# A nanobody against a Streptomycetaceae anti-sigma factor antagonist

The target is an anti-sigma factor antagonist from Streptomycetaceae, possibly a single domain of it: MTTLPPPALRITVTRGARELTVDVAGDLDYDTVDHLVETVSEQLARHPEVRGVRLDFAELSWIDSVGLSALLMIHRRTRAVGGVLYLENRPALLERLLRQTGTLGHLTARPGRDEGATGANVT

The starting nanobody, numbered sequentially along its chain like the target, is: QVQLQESGGGLVQAGGSLRLSCAASGSTYRYDLYTWYRQAPGKQREWVATMAEFVPTFYASSVEGRFTLSRDNAKNTVYLQMNSLKPEDTAVYYCNLMRYGLDYWGQGTQVTVSS

This is the structural model for those sequences.
């Protein structure tokens, strides 16, 4: 009997008092993005006290435009409950995708802290 | 395979308006990402605006307040409304759709803004 291959996306959730840390390892693409979106959405629904969501991409291997759209949806859902999204340890391929699509400012904006200084588009 | 058709370009005087259309074939996908780019002669391609399902639209600072993206789901079409046009907006405008991890491009539509 052969061992099963490791999953293409591995998600680890760690909760603090008002923060959610989500380690995102492997591939964010067409086959895997729903798992991440559902995991974060369930955590936000179960834990209305959360005010920060940290996505840690230190072990991210791959992301495409489907993965980017999922990050935009996660950002929207986090903001809808009054939370702030942090995209931590972004590898170069993610950084390039965010810049090429003009989404970096939106996904890294922090409401109320640095408003007006950089023209962040939060709407 | 998805096909994109841009339309709505043309010649307009400064201060005028145009509406570009990007019609996509095939079934929509909830993670579709529509991006408009433009390229003036002798210059590199420049990002203009990005639209995704369920999130606000994003604009380059050079066009914010003048350009508006919108979508007609029944027609599977994205529109770029361009108001208060300036000569520096003269370029070929390209619609890009990112679906299923692939990039789809139209052939481009020329916008010329005379002074």
């Amino acid at each position: 009997m052969t061992t099963l291959p490791p999953p293409a996306l591995r998600i680890t959730v760690t909760r603090g008092a008002r923060e959610l840390t989500v380690d995102v390892a492997g591939d964010l693409d067409y086959d895997t993005v729903d798992h991440l979106v559902e995991t974060v959405s369930e955590q936000l629904a179960r834990h209305p006290e959360v005010r920060g969501v940290r996505l840690d991409f230190a072990e991210l291997s791959w992301i495409d435009s489907v993965g980017l759209s999922a990050l935009l949806m996660i950002h929207r859902r986090t903001r809808a409950v009054g939370g702030v999204l942090y995209l931590e340890n972004r590898p170069a391929l993610l950084e390039r995708l965010l810049r090429q699509t003009g989404t970096l400012g939106h996904l890294t904006a922090r409401p109320g802290r640095d408003e007006g200084a950089t023209g962040a588009n939060v709407t | 395979q998805v096909q994109l058709q841009e339309s709505g370009g043309g010649l307009v005087q400064a201060g005028g308006s145009l509406r570009l259309s990007c019609a996509a074939s095939g079934s929509t996908y909830r993670y579709d990402l529509y991006t408009w780019y433009r390229q003036a002669p002798g210059k590199q391609r420049e990002w203009v605006a990005t639209m995704a399902e369920f999130v606000p639209t994003f604009y380059a600072s050079s066009v914010e307040g003048r350009f508006t993206l919108s979508r007609d789901n029944a027609k599977n079409t994205v529109y770029l409304q361009m108001n208060s046009l300036k000569p520096e907006d003269t370029a070929v405008y390209y619609c890009n759709l990112m679906r299923y991890g692939l990039d789809y491009w139209g052939q481009g539509t020329q916008v010329t803004v005379s002074s």

All structures and binding outcomes described here come from computation, not experiment.

## Step 1: Leu33→Ile/Phe54→Gln

The binder's Leu33, in CDR1, rests against target Leu68. Phe54, in CDR2, contacts target Met73 and hydrogen-bonds to Arg76 through its backbone. With both substituted, predicted affinity is essentially unchanged, and the starting design remains the running best.

Ile33 reaches target Ser65 and Ser69 as well as Leu68, while Gln54 keeps the backbone bond but loses Met73. Better packing at one position may offset poorer packing at the other.

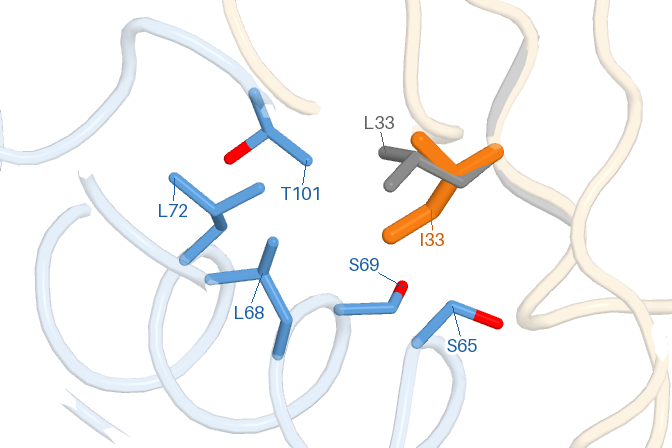
Leu33→Ile beside target Ser65, Leu68 and Ser69, with the old side chain gray, the new one orange and target residues blue. Dashes in these pictures mark polar contacts in a single prediction; the description keeps to bonds found in a majority of the models.

## Step 2: Tyr29→Gln/Phe58→Leu/Tyr100→Ala

Three binder aromatics are replaced: Tyr29 in CDR1 touches target Tyr30 and Val66, Phe58 in CDR2 touches Leu72, Thr103 and His106, and Tyr100 in CDR3 touches Tyr30. The result is a predicted gain, and this variant becomes the running best.

Leu58 retains target Thr103 and His106, and binder Val55 now also reaches His106. Gln29 has no lasting contact, Ala100 only grazes target Val66, and Leu33's packing and Phe54's backbone bond fade. Smaller side chains may let the binder settle more comfortably, but no single substitution can be credited.

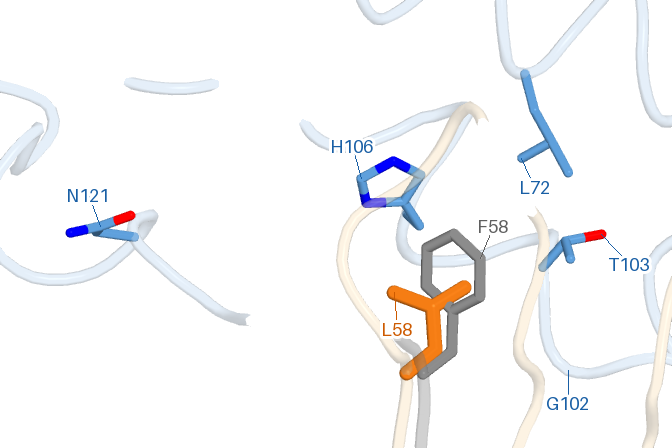
Phe58→Leu near target Leu72, Thr103 and His106.

## Step 3: Phe54→Leu/Pro56→Glu

In CDR2, Phe54 lies against target Met73 and Pro56 against His106. Predicted affinity falls, so the pair is discarded.

Glu56 hydrogen-bonds to target His106, and both it and binder Glu53 form salt bridges with Arg76. However, Leu54 loses steady contact, and binder Val55 leaves Leu72 and His106. Exposed salt bridges compete with water and probably do not repay the lost nonpolar packing.

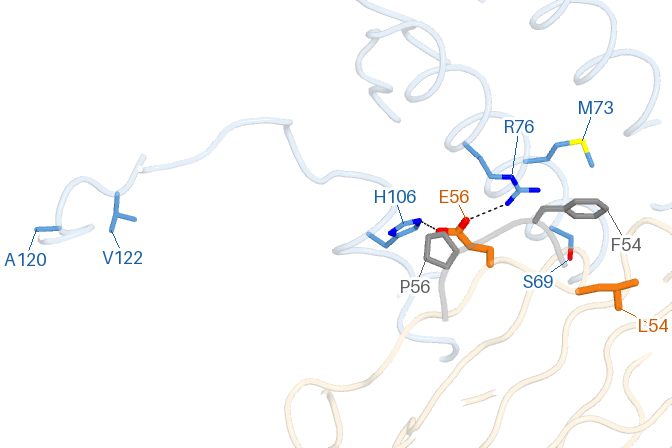
Phe54→Leu/Pro56→Glu near target Met73, Arg76 and His106.

## Step 4: Tyr31→Lys

Tyr31, in CDR1, covers target Val33, Val66 and Ser69, with a side-chain hydrogen bond to Asp34 and a backbone one to Ser69. The lysine variant is a far poorer predicted binder and is dropped.

It cannot be placed reliably on the target. A flexible, charged side chain is probably a poor cover for the two valines, even with an aspartate nearby.

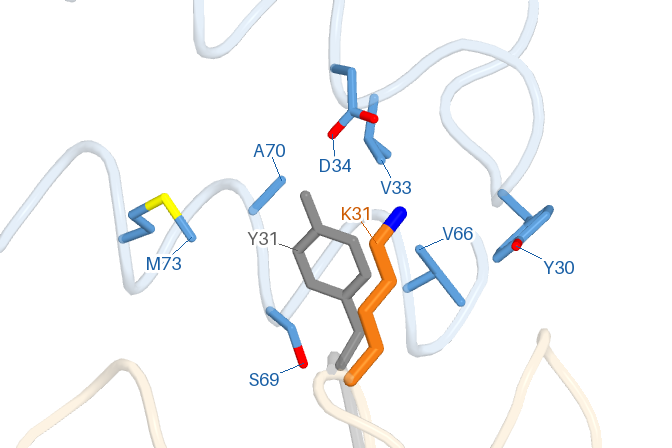
Tyr31→Lys laid onto the earlier pose, near target Val33, Asp34, Val66 and Ser69.

## Step 5: Tyr31→Leu

The same tyrosine, with its packing and its bond to target Asp34, now becomes leucine. Predicted affinity holds level, and the running best keeps Tyr31.

In a shifted pose, Leu31 contacts target Val66 and Ser69, and binder Leu33 regains Leu68. Set beside lysine, this suggests that nonpolar bulk matters more here than the hydroxyl's hydrogen bond.

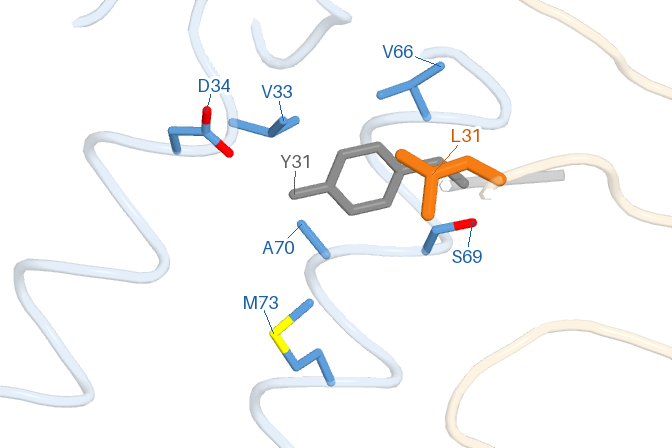
Tyr31→Leu near target Asp34, Val66 and Ser69.

## Step 6: Leu58→Tyr

The binder's Leu58 sits against target Thr103 and His106. Tyrosine brings a large predicted loss, and leucine stays.

No dependable pose emerges. Since the starting design accommodated phenylalanine here, the added hydroxyl may be the difficulty, needing room or a partner that the site does not offer.

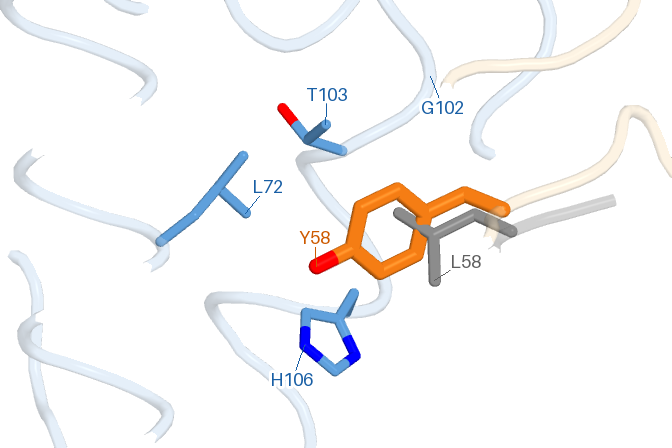
Leu58→Tyr near target Leu72, Thr103 and His106.

## Step 7: Arg30→Lys/Leu33→Tyr/Ala52→Leu

In CDR1, Arg30 lies near the like-charged target Arg77, and Leu33 lightly brushes Leu68, Ser69, Leu72 and Thr101. Ala52, in CDR2, just reaches target Leu72. Predicted affinity falls steeply, and none of the three is kept.

The binder's placement becomes uncertain. Enlarging two side chains that face the same target helix could crowd it, although the individual effects cannot be separated.

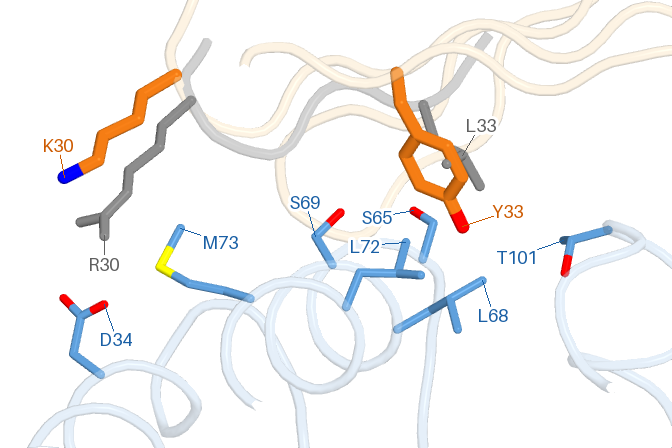
Arg30→Lys/Leu33→Tyr with target Asp34, Leu68, Ser69, Leu72 and Thr101.

## Step 8: Val55→Leu/Ala100→Leu

The binder's Val55 contacts target Leu72 and His106, while Ala100 skims Val66. The double leucine variant is neither a better nor a poorer predicted binder, so the running best stands.

Leu55 keeps the same partners, and Leu100 reaches target Tyr30. The extra bulk seems tolerated but offers no net benefit.

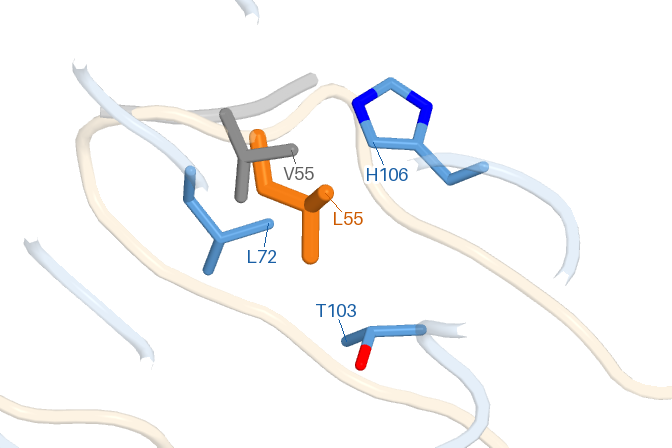
Val55→Leu near target Leu72, Thr103 and His106.

## Step 9: Thr50→Ser/Leu58→Ser

In CDR2, Thr50 hydrogen-bonds to the backbone of target Thr101, and Leu58 meets Thr103 and His106. Two serines produce a large predicted loss and are set aside.

The complex has no trustworthy arrangement. Serine could still make threonine's hydrogen bond but cannot replace leucine's nonpolar surface, which makes position 58 the likelier, though unproven, cause.

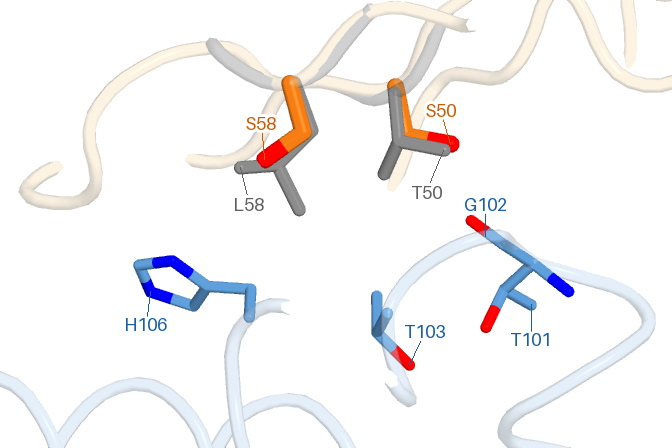
Thr50→Ser/Leu58→Ser laid onto the earlier pose, near target Thr101, Thr103 and His106.

## Step 10: Arg30→Gln/Asp32→Gly

The binder's Arg30 is close to target Arg77, and Asp32 has no regular partner on the target. This variant is a much poorer predicted binder and is not carried forward.

Neither new residue engages the target. The pose moves, and binder Tyr31, between them, loses target Val33, Asp34 and Val66. The original residues may help shape CDR1, a role that would outweigh any relief from charge repulsion.

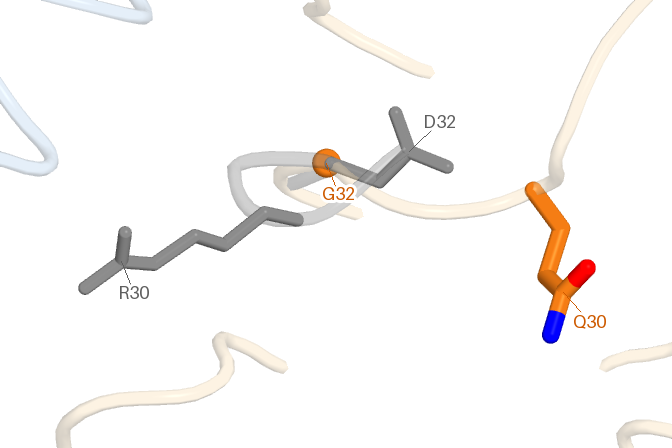
Arg30→Gln/Asp32→Gly, with the old binder laid onto the new pose and no target residue close enough to draw.

## Step 11: Tyr31→Asp/Ala52→Asp

The binder's Tyr31 spans target Val33, Asp34, Val66 and Ser69, and Ala52 lies at the edge of Leu72. Predicted affinity falls sharply, leaving the running best unchanged.

No convincing pose is found. Both carboxylates would face nonpolar surface, where shedding water is costly, and Asp31 might also repel target Asp34.

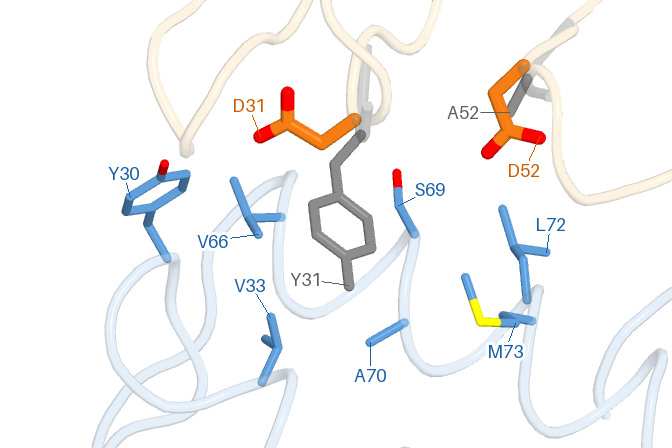
Tyr31→Asp/Ala52→Asp laid onto the earlier pose, near target Val33, Val66, Ser69 and Leu72.

## Step 12: Leu33→Ile

The binder's Leu33, only loosely touching target Leu68, Ser69, Leu72 and Thr101, is now substituted alone. Predicted affinity rises, making this the running best.

Ile33 fits against target Ser65 and Leu68. The pose shifts so that the backbone of binder Ala100 hydrogen-bonds to Ser65 and binder Arg30 leaves Arg77, although Tyr31 gives up Val33 and Asp34. The two isomers are equal in size, so isoleucine's branching near the backbone probably matches this helix face better.

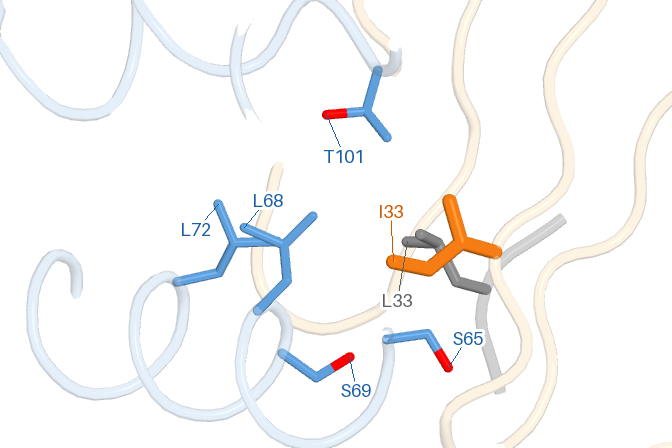
Leu33→Ile near target Ser65, Leu68, Ser69 and Leu72.

## Step 13: Tyr31→Phe/Leu58→Tyr

The binder's Tyr31 now rests on target Val66 and Ser69, while Leu58 still meets Thr103 and His106. A large predicted loss follows, and both substitutions are dropped.

The binding mode is unresolved. Leu58→Tyr had the same effect alone in step 6, so this says little about phenylalanine at position 31.

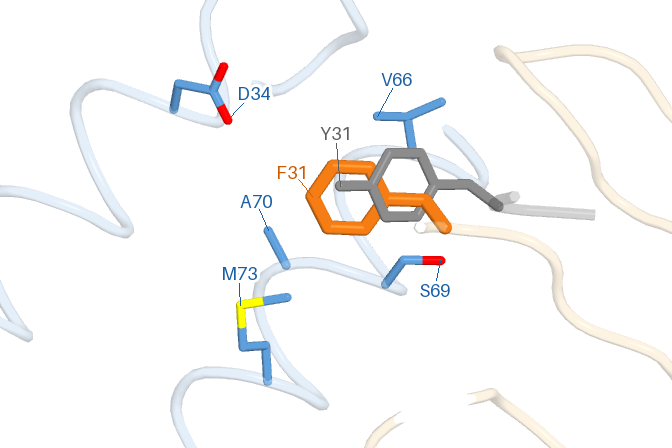
Tyr31→Phe near target Val66, Ser69 and Met73.

## Step 14: Phe54→Tyr

The binder's Phe54 lies across target Leu72 and Met73. Adding a hydroxyl leaves predicted affinity about the same, and the running best retains phenylalanine.

Tyr54 touches the same two residues. The ring appears to do the work, with the hydroxyl neither helping nor interfering.

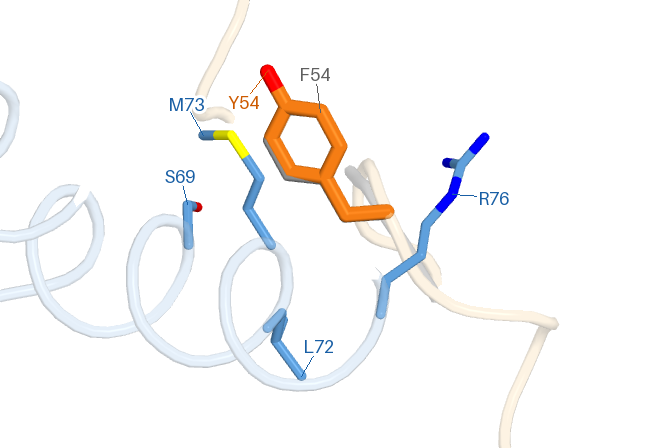
Phe54→Tyr near target Leu72, Met73 and Arg76.

## Step 15: Tyr31→Glu/Ala100→Tyr

The binder's Tyr31 contacts target Val66 and Ser69, and Ala100 bonds to Ser65 through its backbone. The variant is a poorer predicted binder and is not kept.

Both new residues touch target Val66 and make backbone hydrogen bonds to Ser65, but position 31 loses Ser69. Charge beside Val66 may again be costly, though the larger residue at position 100 could also contribute.

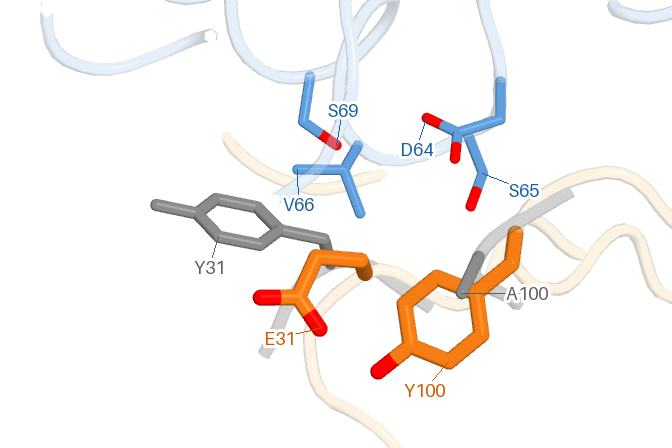
Tyr31→Glu/Ala100→Tyr near target Ser65, Val66 and Ser69.

## Step 16: Thr35→His

Thr35, at the end of CDR1, makes only glancing contact with target Gln100. With histidine, predicted affinity falls a long way, so threonine stays.

His35 presses against target Thr101, and in the altered pose binder Tyr31 reaches Met73 and Pro56 reaches His106. These added contacts do not explain the loss; the larger ring may push the binder out of a better fit.

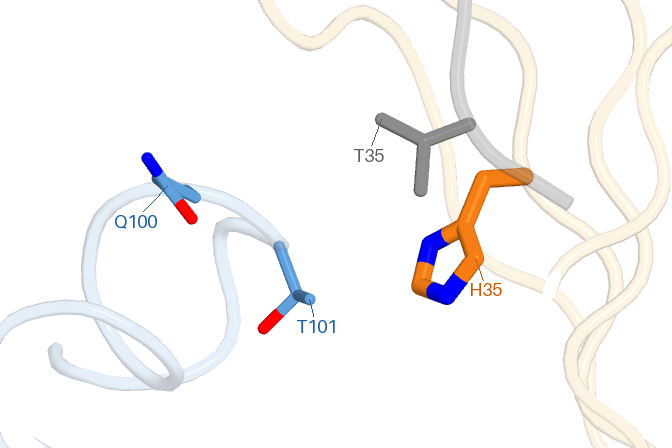
Thr35→His near target Gln100 and Thr101.

## Step 17: Pro56→Glu/Ala100→Gly

The binder's Pro56 is in marginal contact with target His106, and the backbone of Ala100 hydrogen-bonds to Ser65. Together the substitutions give a predicted gain and a new running best.

Glu56 has no persistent target partner, while Gly100 bonds to Ser65 and now pairs with it backbone to backbone. Glycine's flexibility may permit this closer approach, but removing proline could also relax CDR2, and neither change is tested alone.

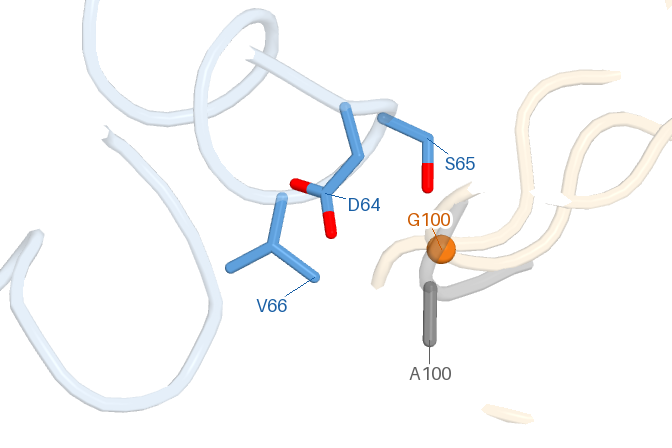
Ala100→Gly near target Asp64, Ser65 and Val66.

## Step 18: Tyr31→His/Met98→Glu

The binder's Tyr31 covers target Val66 and Ser69, and Met98, in CDR3, leans against Leu97. The outcome is a large predicted loss, and the running best is retained.

The variant finds no well-defined position. Both substitutions bring more polar groups to nonpolar partners, and either could be responsible.

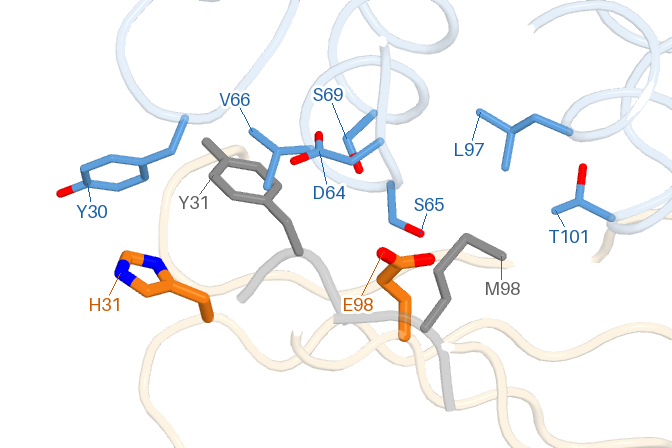
Tyr31→His/Met98→Glu near target Val66, Ser69 and Leu97.

## Step 19: Leu58→Val

The binder's Leu58, against target Thr103 and His106, is shortened by one carbon. Predicted affinity falls markedly, and leucine is kept.

Val58 reaches only His106. As the pose shifts, binder Phe54 loses target Ser69 and Leu72, and Val55 loses His106. Leucine's length and shape apparently help seat the whole of CDR2.

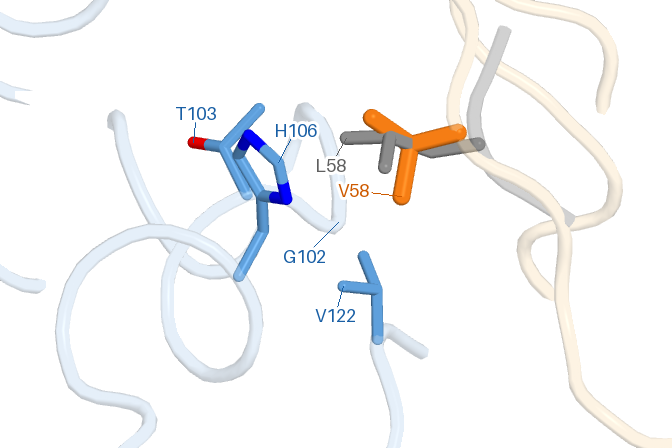
Leu58→Val near target Gly102, Thr103 and His106.

## The resulting design

The best design overall comes from step 17 and carries Tyr29→Gln/Leu33→Ile/Pro56→Glu/Phe58→Leu/Tyr100→Gly. It is a far better predicted binder than the start, with a confidently modelled interface.

Its sequence is: QVQLQESGGGLVQAGGSLRLSCAASGSTQRYDIYTWYRQAPGKQREWVATMAEFVETLYASSVEGRFTLSRDNAKNTVYLQMNSLKPEDTAVYYCNLMRGGLDYWGQGTQVTVSS

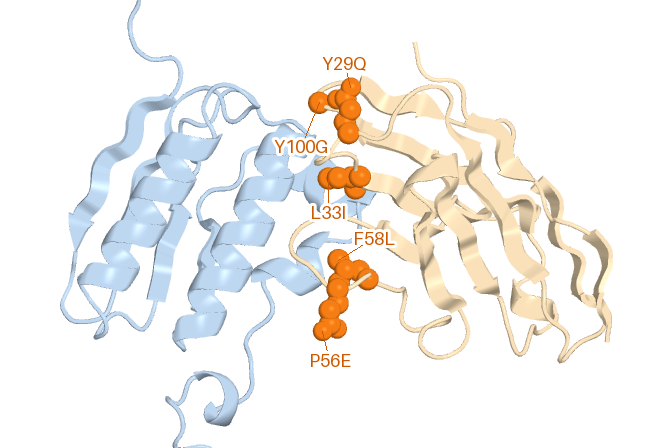
The final complex, with the target pale blue, the binder pale orange and side chains that differ from the start as orange spheres.

## What this target wants from a binder

The predictions favor closely fitted, uncharged side chains along the target helix from Ser65 to Met73. Binder position 31 suits tyrosine or leucine over Val66 and Ser69, position 33 suits isoleucine against Ser65 and Leu68, and position 54 suits phenylalanine or tyrosine over Leu72 and Met73. Valine, or apparently leucine, at position 55 bridges target Leu72 and His106. Position 58 is especially selective, favoring leucine over tyrosine or valine beside Thr103 and His106.

The modelled hydrogen bonds mostly involve the target's backbone. Framework Tyr37 bonds to that of Gln100, and framework Trp47 and CDR2 Thr50 to that of Thr101. In CDR3, Gly100 pairs with target Ser65 while Met98 covers Leu97.

The predictions disfavor charge at binder position 31, histidine at 35, and replacing Arg30 and Asp32 together. Combined substitutions also caution against bulk at 33 and 52, and against acids at 52 or 98. Extra contacts and salt bridges bring no predicted benefit here when they come with a disturbed fit.